# Nanobody replacements against an isochorismatase-like protein

The target was an isochorismatase-like domain-containing protein from Actinomycetota.

Target sequence: MAPPAPPTTSHSRRHGQTEEASVVSELLVVVDMQNGFIRQGNLASDRCLAVLPAVRREVDEALAAGRRVLFTADTHEIDDAEFAVFPEHCLRGTPEADLVDELLPLLVRDDVVLLRKRRYSALFETEMEGHLHRFGIDSVRICGVCTDICVLHTTADLRNRDFPVTVAVQATGTFDGPGHPADAVQESSLMHIQRVLGARLDHG

Starting nanobody, numbered sequentially along the chain: QVQLVESGGGLVQVGGSLRLSCVVSGSISDYNIMGWYRQAPGKRREMVADIFSPDNPYYAGSVKGRFTISRDNAKKTSYLQMNNVKPEDTGVYYCRLVDNTIYWGQGTQVTVSS

Predicted structure:
Amino acid sequence: MAPPAPPTTSHSRRHGQTEEASVVSELLVVVDMQNGFIRQGNLASDRCLAVLPAVRREVDEALAAGRRVLFTADTHEIDDAEFAVFPEHCLRGTPEADLVDELLPLLVRDDVVLLRKRRYSALFETEMEGHLHRFGIDSVRICGVCTDICVLHTTADLRNRDFPVTVAVQATGTFDGPGHPADAVQESSLMHIQRVLGARLDHG
Amino acid sequence: QVQLVESGGGLVQVGGSLRLSCVVSGSISDYNIMGWYRQAPGKRREMVADIFSPDNPYYAGSVKGRFTISRDNAKKTSYLQMNNVKPEDTGVYYCRLVDNTIYWGQGTQVTVSS
């Protein structure tokens, strides 16, 4: 039995009837577009590299529309317990932990925020909820890598908090590995995200 | 419908230079990555270089400083300038385009002779 679709929320205008107060604020969340997942180190993946043009398009379009962009960055200490599951990656202070050069210069902008995280969900022990409240965010558009891990877990936490979430499908991806065929995992994860988590899929 | 055609391969002496070209036919978006990969006999295909924009080239460590990737968007063409070539540069060179999906060229042979 599939969960219901995310609620449709409309916001009334403020008294005084200014049109500025009625702007729906969608946040673009860009998950873990870092050197360590794209080109360098133990977890670098050609499949993740392949989504970079679509991710950059999402960012450019969001910024052109006057929307804020939040980049997440997986960041670990040398003794992180996660390394029992995954090889060492994205250590604090190393090039692996930096955003790819195609995105890194955007961090100078006032409408761009970087959020470091140490686990899959961008909401786990981070300032994410504070940003959502401070920026008056009503809905989230999400892209980045990996579809079945940090994208899925972040979407789950947003949906548990009743935020409408739209996934930019062409700007998501995951890796090939033993027991982990990327195309099948991508398809299965998107189905779960839509049918179980109640997010919308935007196929482009 | 999108097709990639490499040219410029051939025989080159150790220490010499060679320039590869890849022309893309068909409709492509403004948001794409052009790249070059190579495959020596019995080895996996490996990245050589890719480029999103003139300010964003990327190189494998084994070729950095010797090879230069560039692109001409008006001609839908990428170029790989190979300088100071070594015997380990021998292989079939494939261009690749990432534009909504991944496209590969047929490959062009580069042979570095001693």

All structures and binding effects here came from computation, not measurement.

## CDR1 and the CDR2 edge

Round 1 tried Y31F. Binder Tyr31 had rested against target Pro53, Arg56, Arg57 and Asp60, hydrogen-bonding to the last. All told, the variant was predicted to bind far more weakly than the starting design. It could not be placed reliably on the target. Phenylalanine lacks only the hydroxyl, so the bond to Asp60 probably mattered.

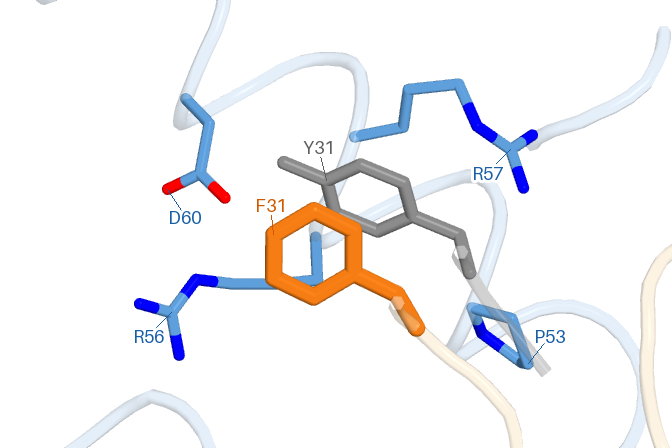
Y31F, with the old side chain in gray, the new one in orange, and target Pro53, Arg56, Arg57 and Asp60 in blue. Throughout, dashed lines are the polar contacts of just the one model drawn; the text counts only contacts that most of the models share.

Round 2 combined S29F+Y31S+N56S+Y58K. Besides Tyr31, this replaced binder Ser29, hydrogen-bonded to target Arg57, and binder Asn56 and Tyr58, which touched target Glu102 and Arg39 respectively. The short version: predicted binding was far worse. No dependable complex emerged. Losing Tyr31 could have been enough, though the effects were not separable.

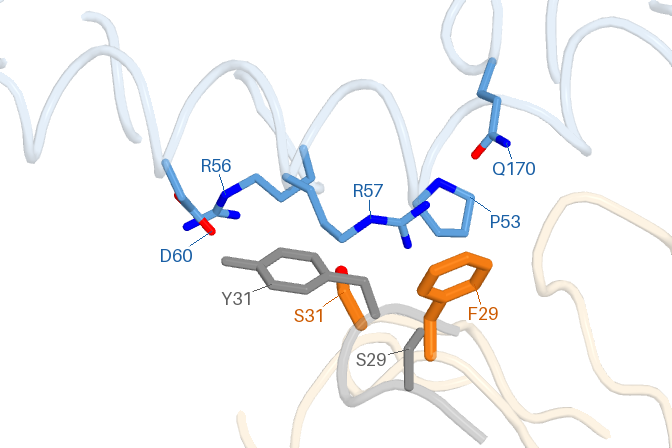
Y31S and S29F with target Pro53, Arg56, Arg57, Asp60 and Gln170.

Round 3 tried N56A, where the asparagine had leaned on target Glu102. Relative to the best design so far, it was predicted to be neutral and was not kept. Alanine still touched Glu102, suggesting that the amide added little.

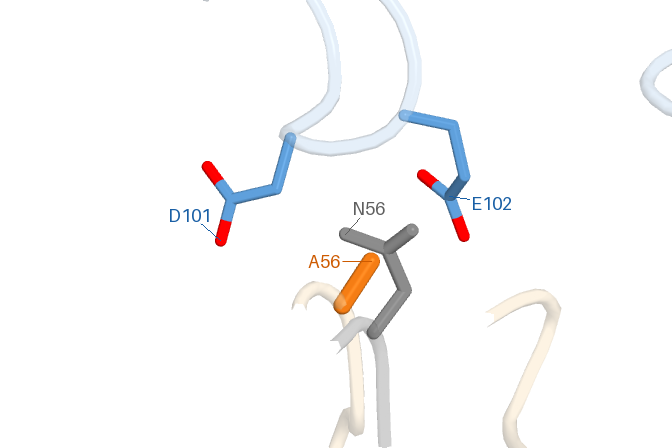
N56A beside target Asp101 and Glu102.

Round 4 combined N32L+N56S+Y58F+N100D. Binder Asn32 and Asn100 had only grazed target Pro53 and Gln170, while Asn56 and Tyr58 met target Glu102 and Arg39. For modelled binding, the set was very harmful. The model gave no trustworthy placement, and the old contacts did not single out a cause.

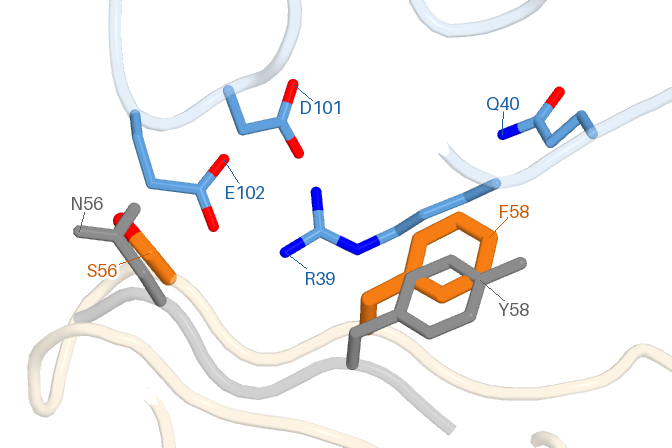
Y58F and N56S with target Arg39, Gln40, Asp101 and Glu102.

## The salt bridges

Round 5 tried D50K at binder Asp50, the salt-bridge partner of target Arg39. All told, the variant was expected to bind far more weakly. Its position on the target became uncertain, plausibly because lysine turned an attraction into a repulsion between positive charges.

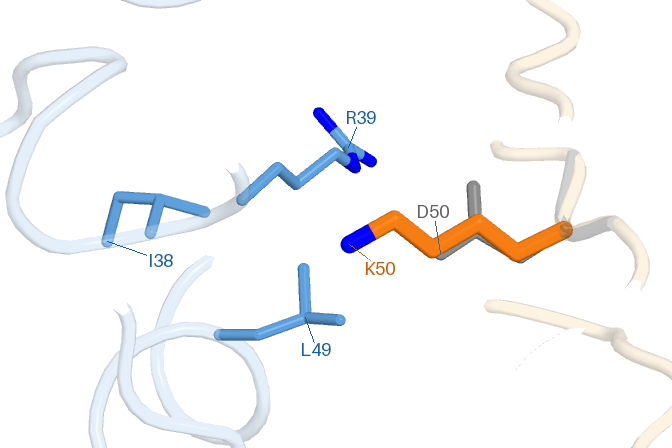
D50K, overlaid on the earlier design's pose, with target Ile38, Arg39 and Leu49.

Round 6 tried R96D in CDR3, where the arginine had formed a salt bridge with target Asp46. In short, computed binding was far worse. No clear binding mode remained, probably because the replacement removed the bridge and set two carboxylates against each other.

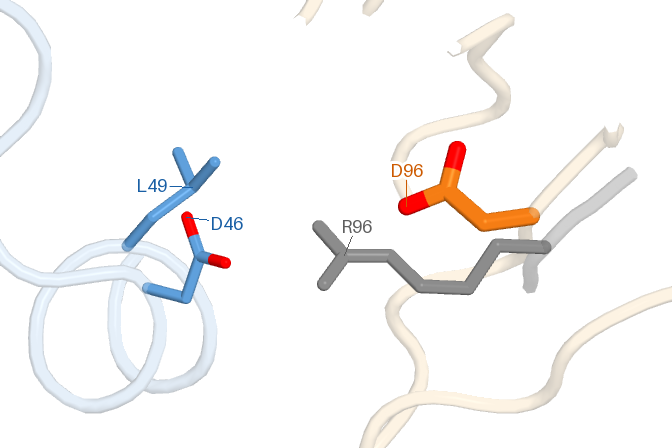
R96D beside target Asp46 and Leu49.

## CDR2 between the target's helix and loop

Round 7 tried F52P. Binder Phe52 had lain against target Arg56, on a helix, and Glu102, on a loop. Relative to the best design so far, it was predicted to be strongly detrimental. The complex was poorly defined. Proline probably gave up the ring's contact surface and may have distorted the backbone.

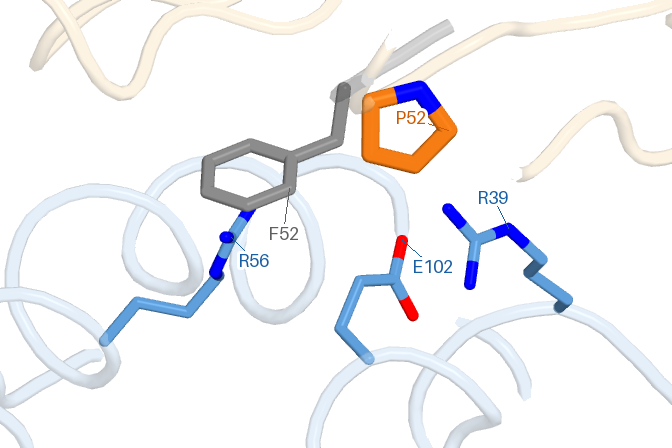
F52P with target Arg39, Arg56 and Glu102.

Round 8 tried F52Q, replacing the same ring between target Arg56 and Glu102. For predicted binding, it was very harmful. Again no reliable arrangement appeared. Glutamine lacks proline's backbone constraints, so the loss suggested that this site needed a nonpolar side chain.

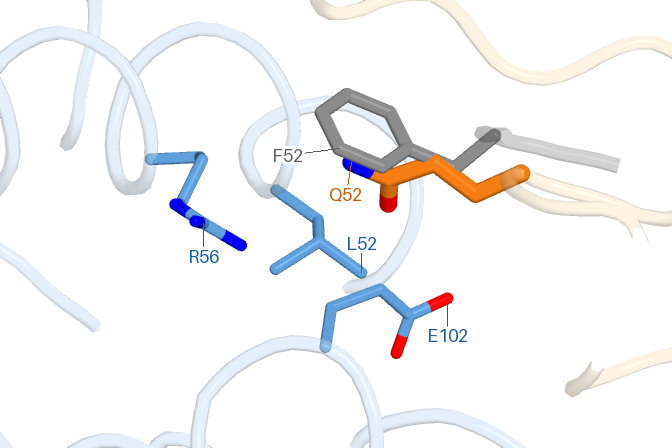
F52Q with target Leu52, Arg56 and Glu102.

Round 9 tried Y58H, where the tyrosine had rested on target Arg39. All told, the variant was predicted to bind more strongly, and it became the best design so far. Binder His58 kept the Arg39 contact and added a hydrogen bond to target Asp101. The smaller ring apparently offered a well-placed nitrogen while preserving the packing.

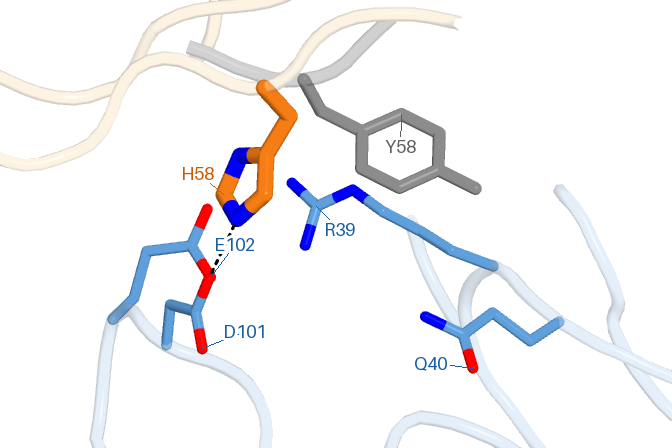
Y58H with target Arg39, Gln40, Asp101 and Glu102.

Round 10 added S29D+I33R+N56D+V98I to that design. Binder Ser29 had bonded to target Arg57, Ile33 had covered target Leu52 and Pro53, and Val98 had covered target Ala50 and Pro53. Binder Asn56 touched target Glu102 and by now hydrogen-bonded to the Asp101 backbone. The short version: much worse predicted binding. The new contacts were uncertain. Arginine on a nonpolar patch and aspartate beside an acidic loop were both plausible causes.

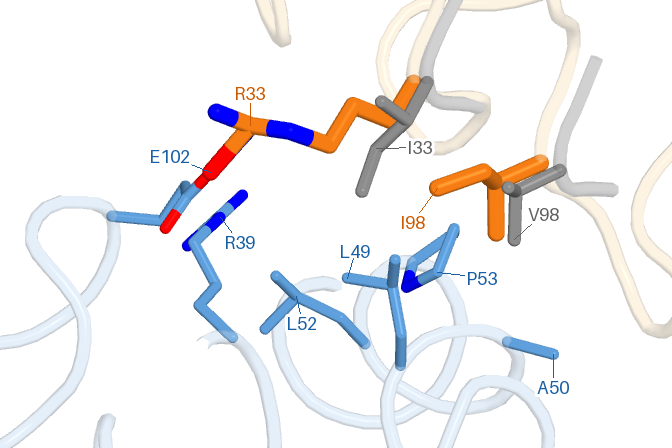
I33R and V98I with target Leu49, Ala50, Leu52 and Pro53.

Round 11 tried N56I, replacing the asparagine that met target Glu102 and the backbone of Asp101. Relative to the best design so far, it was predicted to be beneficial and was carried forward with Y58H. Isoleucine lost the hydrogen bond but lay against both residues. Its branched shape may have fitted this loop more closely than asparagine or alanine did.

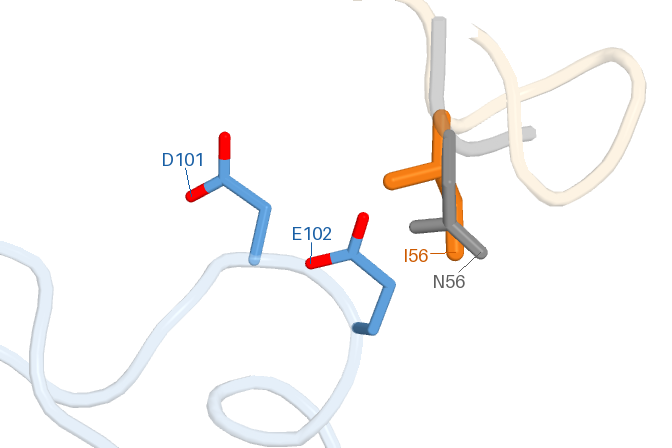
N56I beside target Asp101 and Glu102.

Round 12 combined I33L+F52L+S53D+I56F. Binder Ile33 had touched target Leu52 and Pro53, Phe52 target Arg56 and Glu102, and Ile56 target Asp101 and Glu102. Binder Ser53 had no steady partner. For computed binding, the set was beneficial, and all four replacements were kept.

Binder Leu33 now met target Leu49 and Pro53, while binder Leu52 nestled among target Leu52, Pro53, Arg56 and Glu102. The new Asp53 formed a salt bridge with target Arg56, and Phe56 reached target Asp101 and Pro105. The binder's unchanged Asn100 settled against target Gln170. The added charge pair and wider helix contact may both have helped, but no replacement was isolated.

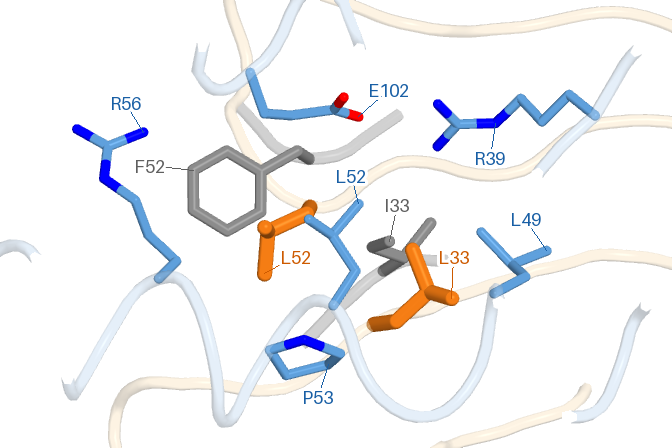
F52L and I33L with target Leu49, Leu52, Pro53, Arg56 and Glu102.

Round 13 tried L52W at the binder leucine lying among target Leu52, Pro53, Arg56 and Glu102. All told, the variant was modelled as binding more weakly and was dropped. Tryptophan touched the same residues, but binder Leu33 lost target Pro53 and binder Asn100 lost target Gln170. The bulky ring probably nudged the surfaces apart.

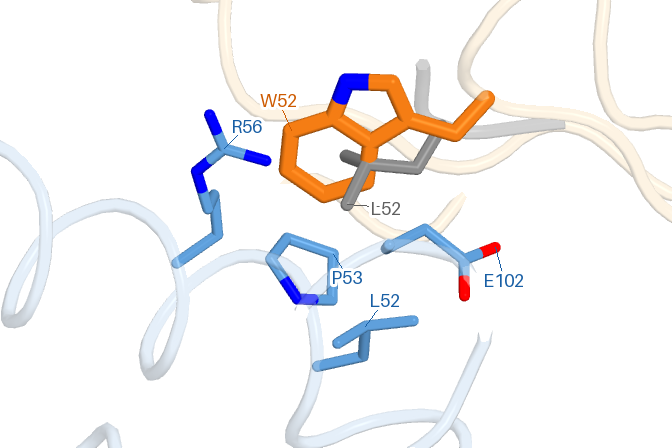
L52W with target Leu52, Pro53, Arg56 and Glu102.

## The helix face and the acidic loop

Round 14 combined Y31E+N32Y+D50Y+L52Y. Binder Tyr31 and Leu52 had lain along the target helix around Pro53 and Arg56, and binder Asn32 had brushed Pro53. Binder Asp50 had paired with target Arg39, close to the like-charged target Glu102. In short, expected binding was far worse. No credible complex formed in the model. Positions 31, 50 and 52 had each been sensitive alone, so any could have contributed.

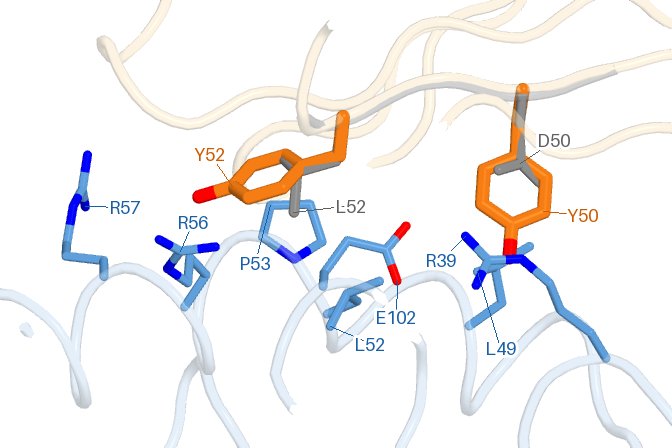
L52Y and D50Y, overlaid on the earlier design's pose, with target Arg39, Leu52, Pro53, Arg56 and Glu102.

Round 15 tried F56S, where the ring had touched target Asp101 and Pro105. Relative to the best design so far, it was predicted to be neutral, and Phe56 stayed. Serine only skimmed target Asp101 and Glu102, but binder His58 gained a hydrogen bond to Glu102, perhaps offsetting the lost packing.

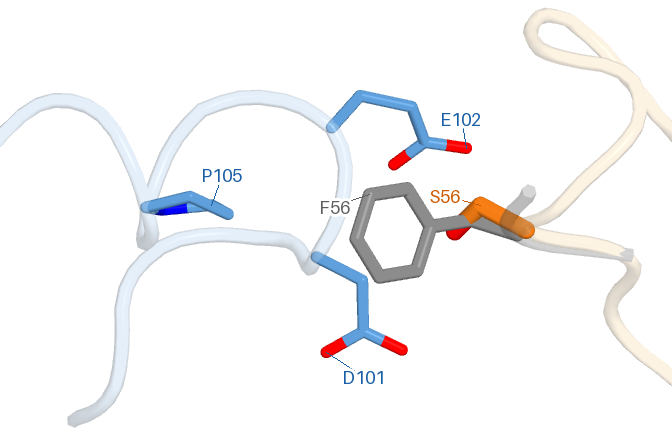
F56S with target Asp101, Glu102 and Pro105.

Round 16 combined Y31E+D50S+D53G+V98T. Binder Tyr31 had bonded to target Asp60, the two aspartates had paired with target Arg39 and Arg56, and binder Val98 had covered target Ala50 and Pro53. For modelled binding, the set was very harmful. The binder had no dependable placement, plausibly because it lost two salt bridges while bringing a negative charge near Asp60.

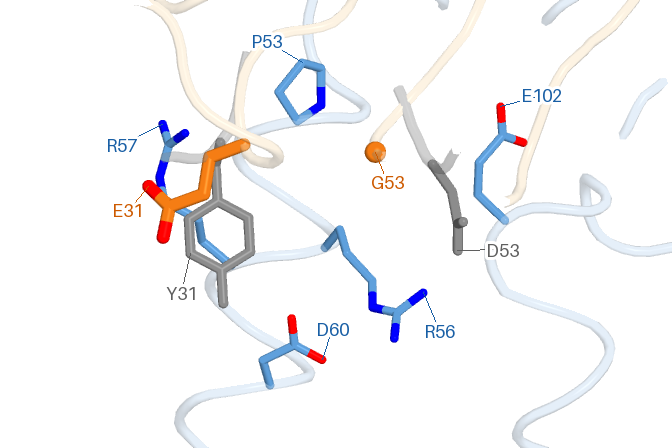
Y31E and D53G with target Pro53, Arg56, Arg57, Asp60 and Glu102.

Round 17 tried F56N, again replacing the ring against target Asp101 and Pro105. All told, the variant was predicted to bind about as well and was not kept. Asparagine made only faint contact with target Asp101 and Glu102, while binder His58 again bonded to Glu102. Phe56 therefore seemed dispensable to the gain in round 12.

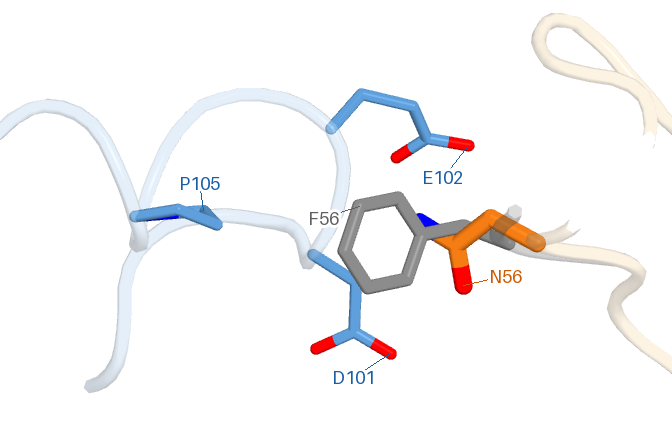
F56N with target Asp101, Glu102 and Pro105.

## The whole interface

The best design overall came from round 12 and carried I33L+F52L+S53D+N56F+Y58H relative to the start. It was predicted to bind far better than the starting nanobody, with a confidently modelled interface.

Final sequence: QVQLVESGGGLVQVGGSLRLSCVVSGSISDYNLMGWYRQAPGKRREMVADILDPDFPHYAGSVKGRFTISRDNAKKTSYLQMNNVKPEDTGVYYCRLVDNTIYWGQGTQVTVSS

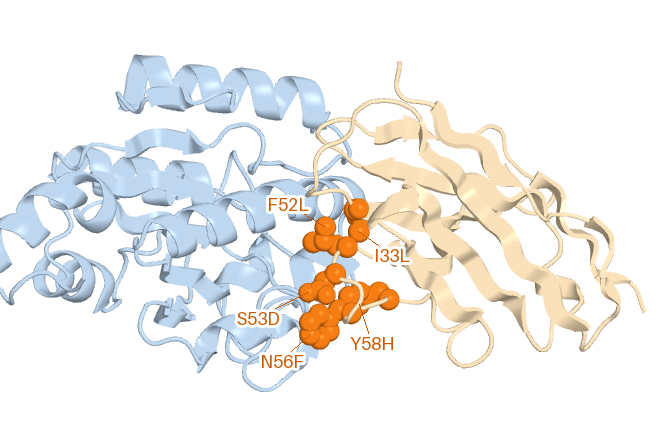
The final complex, with the target in pale blue, the binder in pale orange and the side chains that differ from the start as orange spheres.

The predictions favored a binder that covered the target helix around Pro53 with nonpolar side chains and paired with the surrounding charges. Single replacements pointed to three polar anchors on the binder: Tyr31 with its hydroxyl on target Asp60, Asp50 opposite target Arg39, and Arg96 opposite target Asp46. Binder position 52 suited leucine or phenylalanine, and position 58 suited histidine, which in the final model hydrogen-bonded to target Arg39 and Asp101. Binder Leu33 and Asp53 were supported only as part of a group. Position 56 tolerated varied side chains, although isoleucine helped in one setting.

The predictions argued against removing the Tyr31 hydroxyl, reversing the charge at binder position 50 or 96, and putting proline, polar glutamine or bulky tryptophan at binder position 52.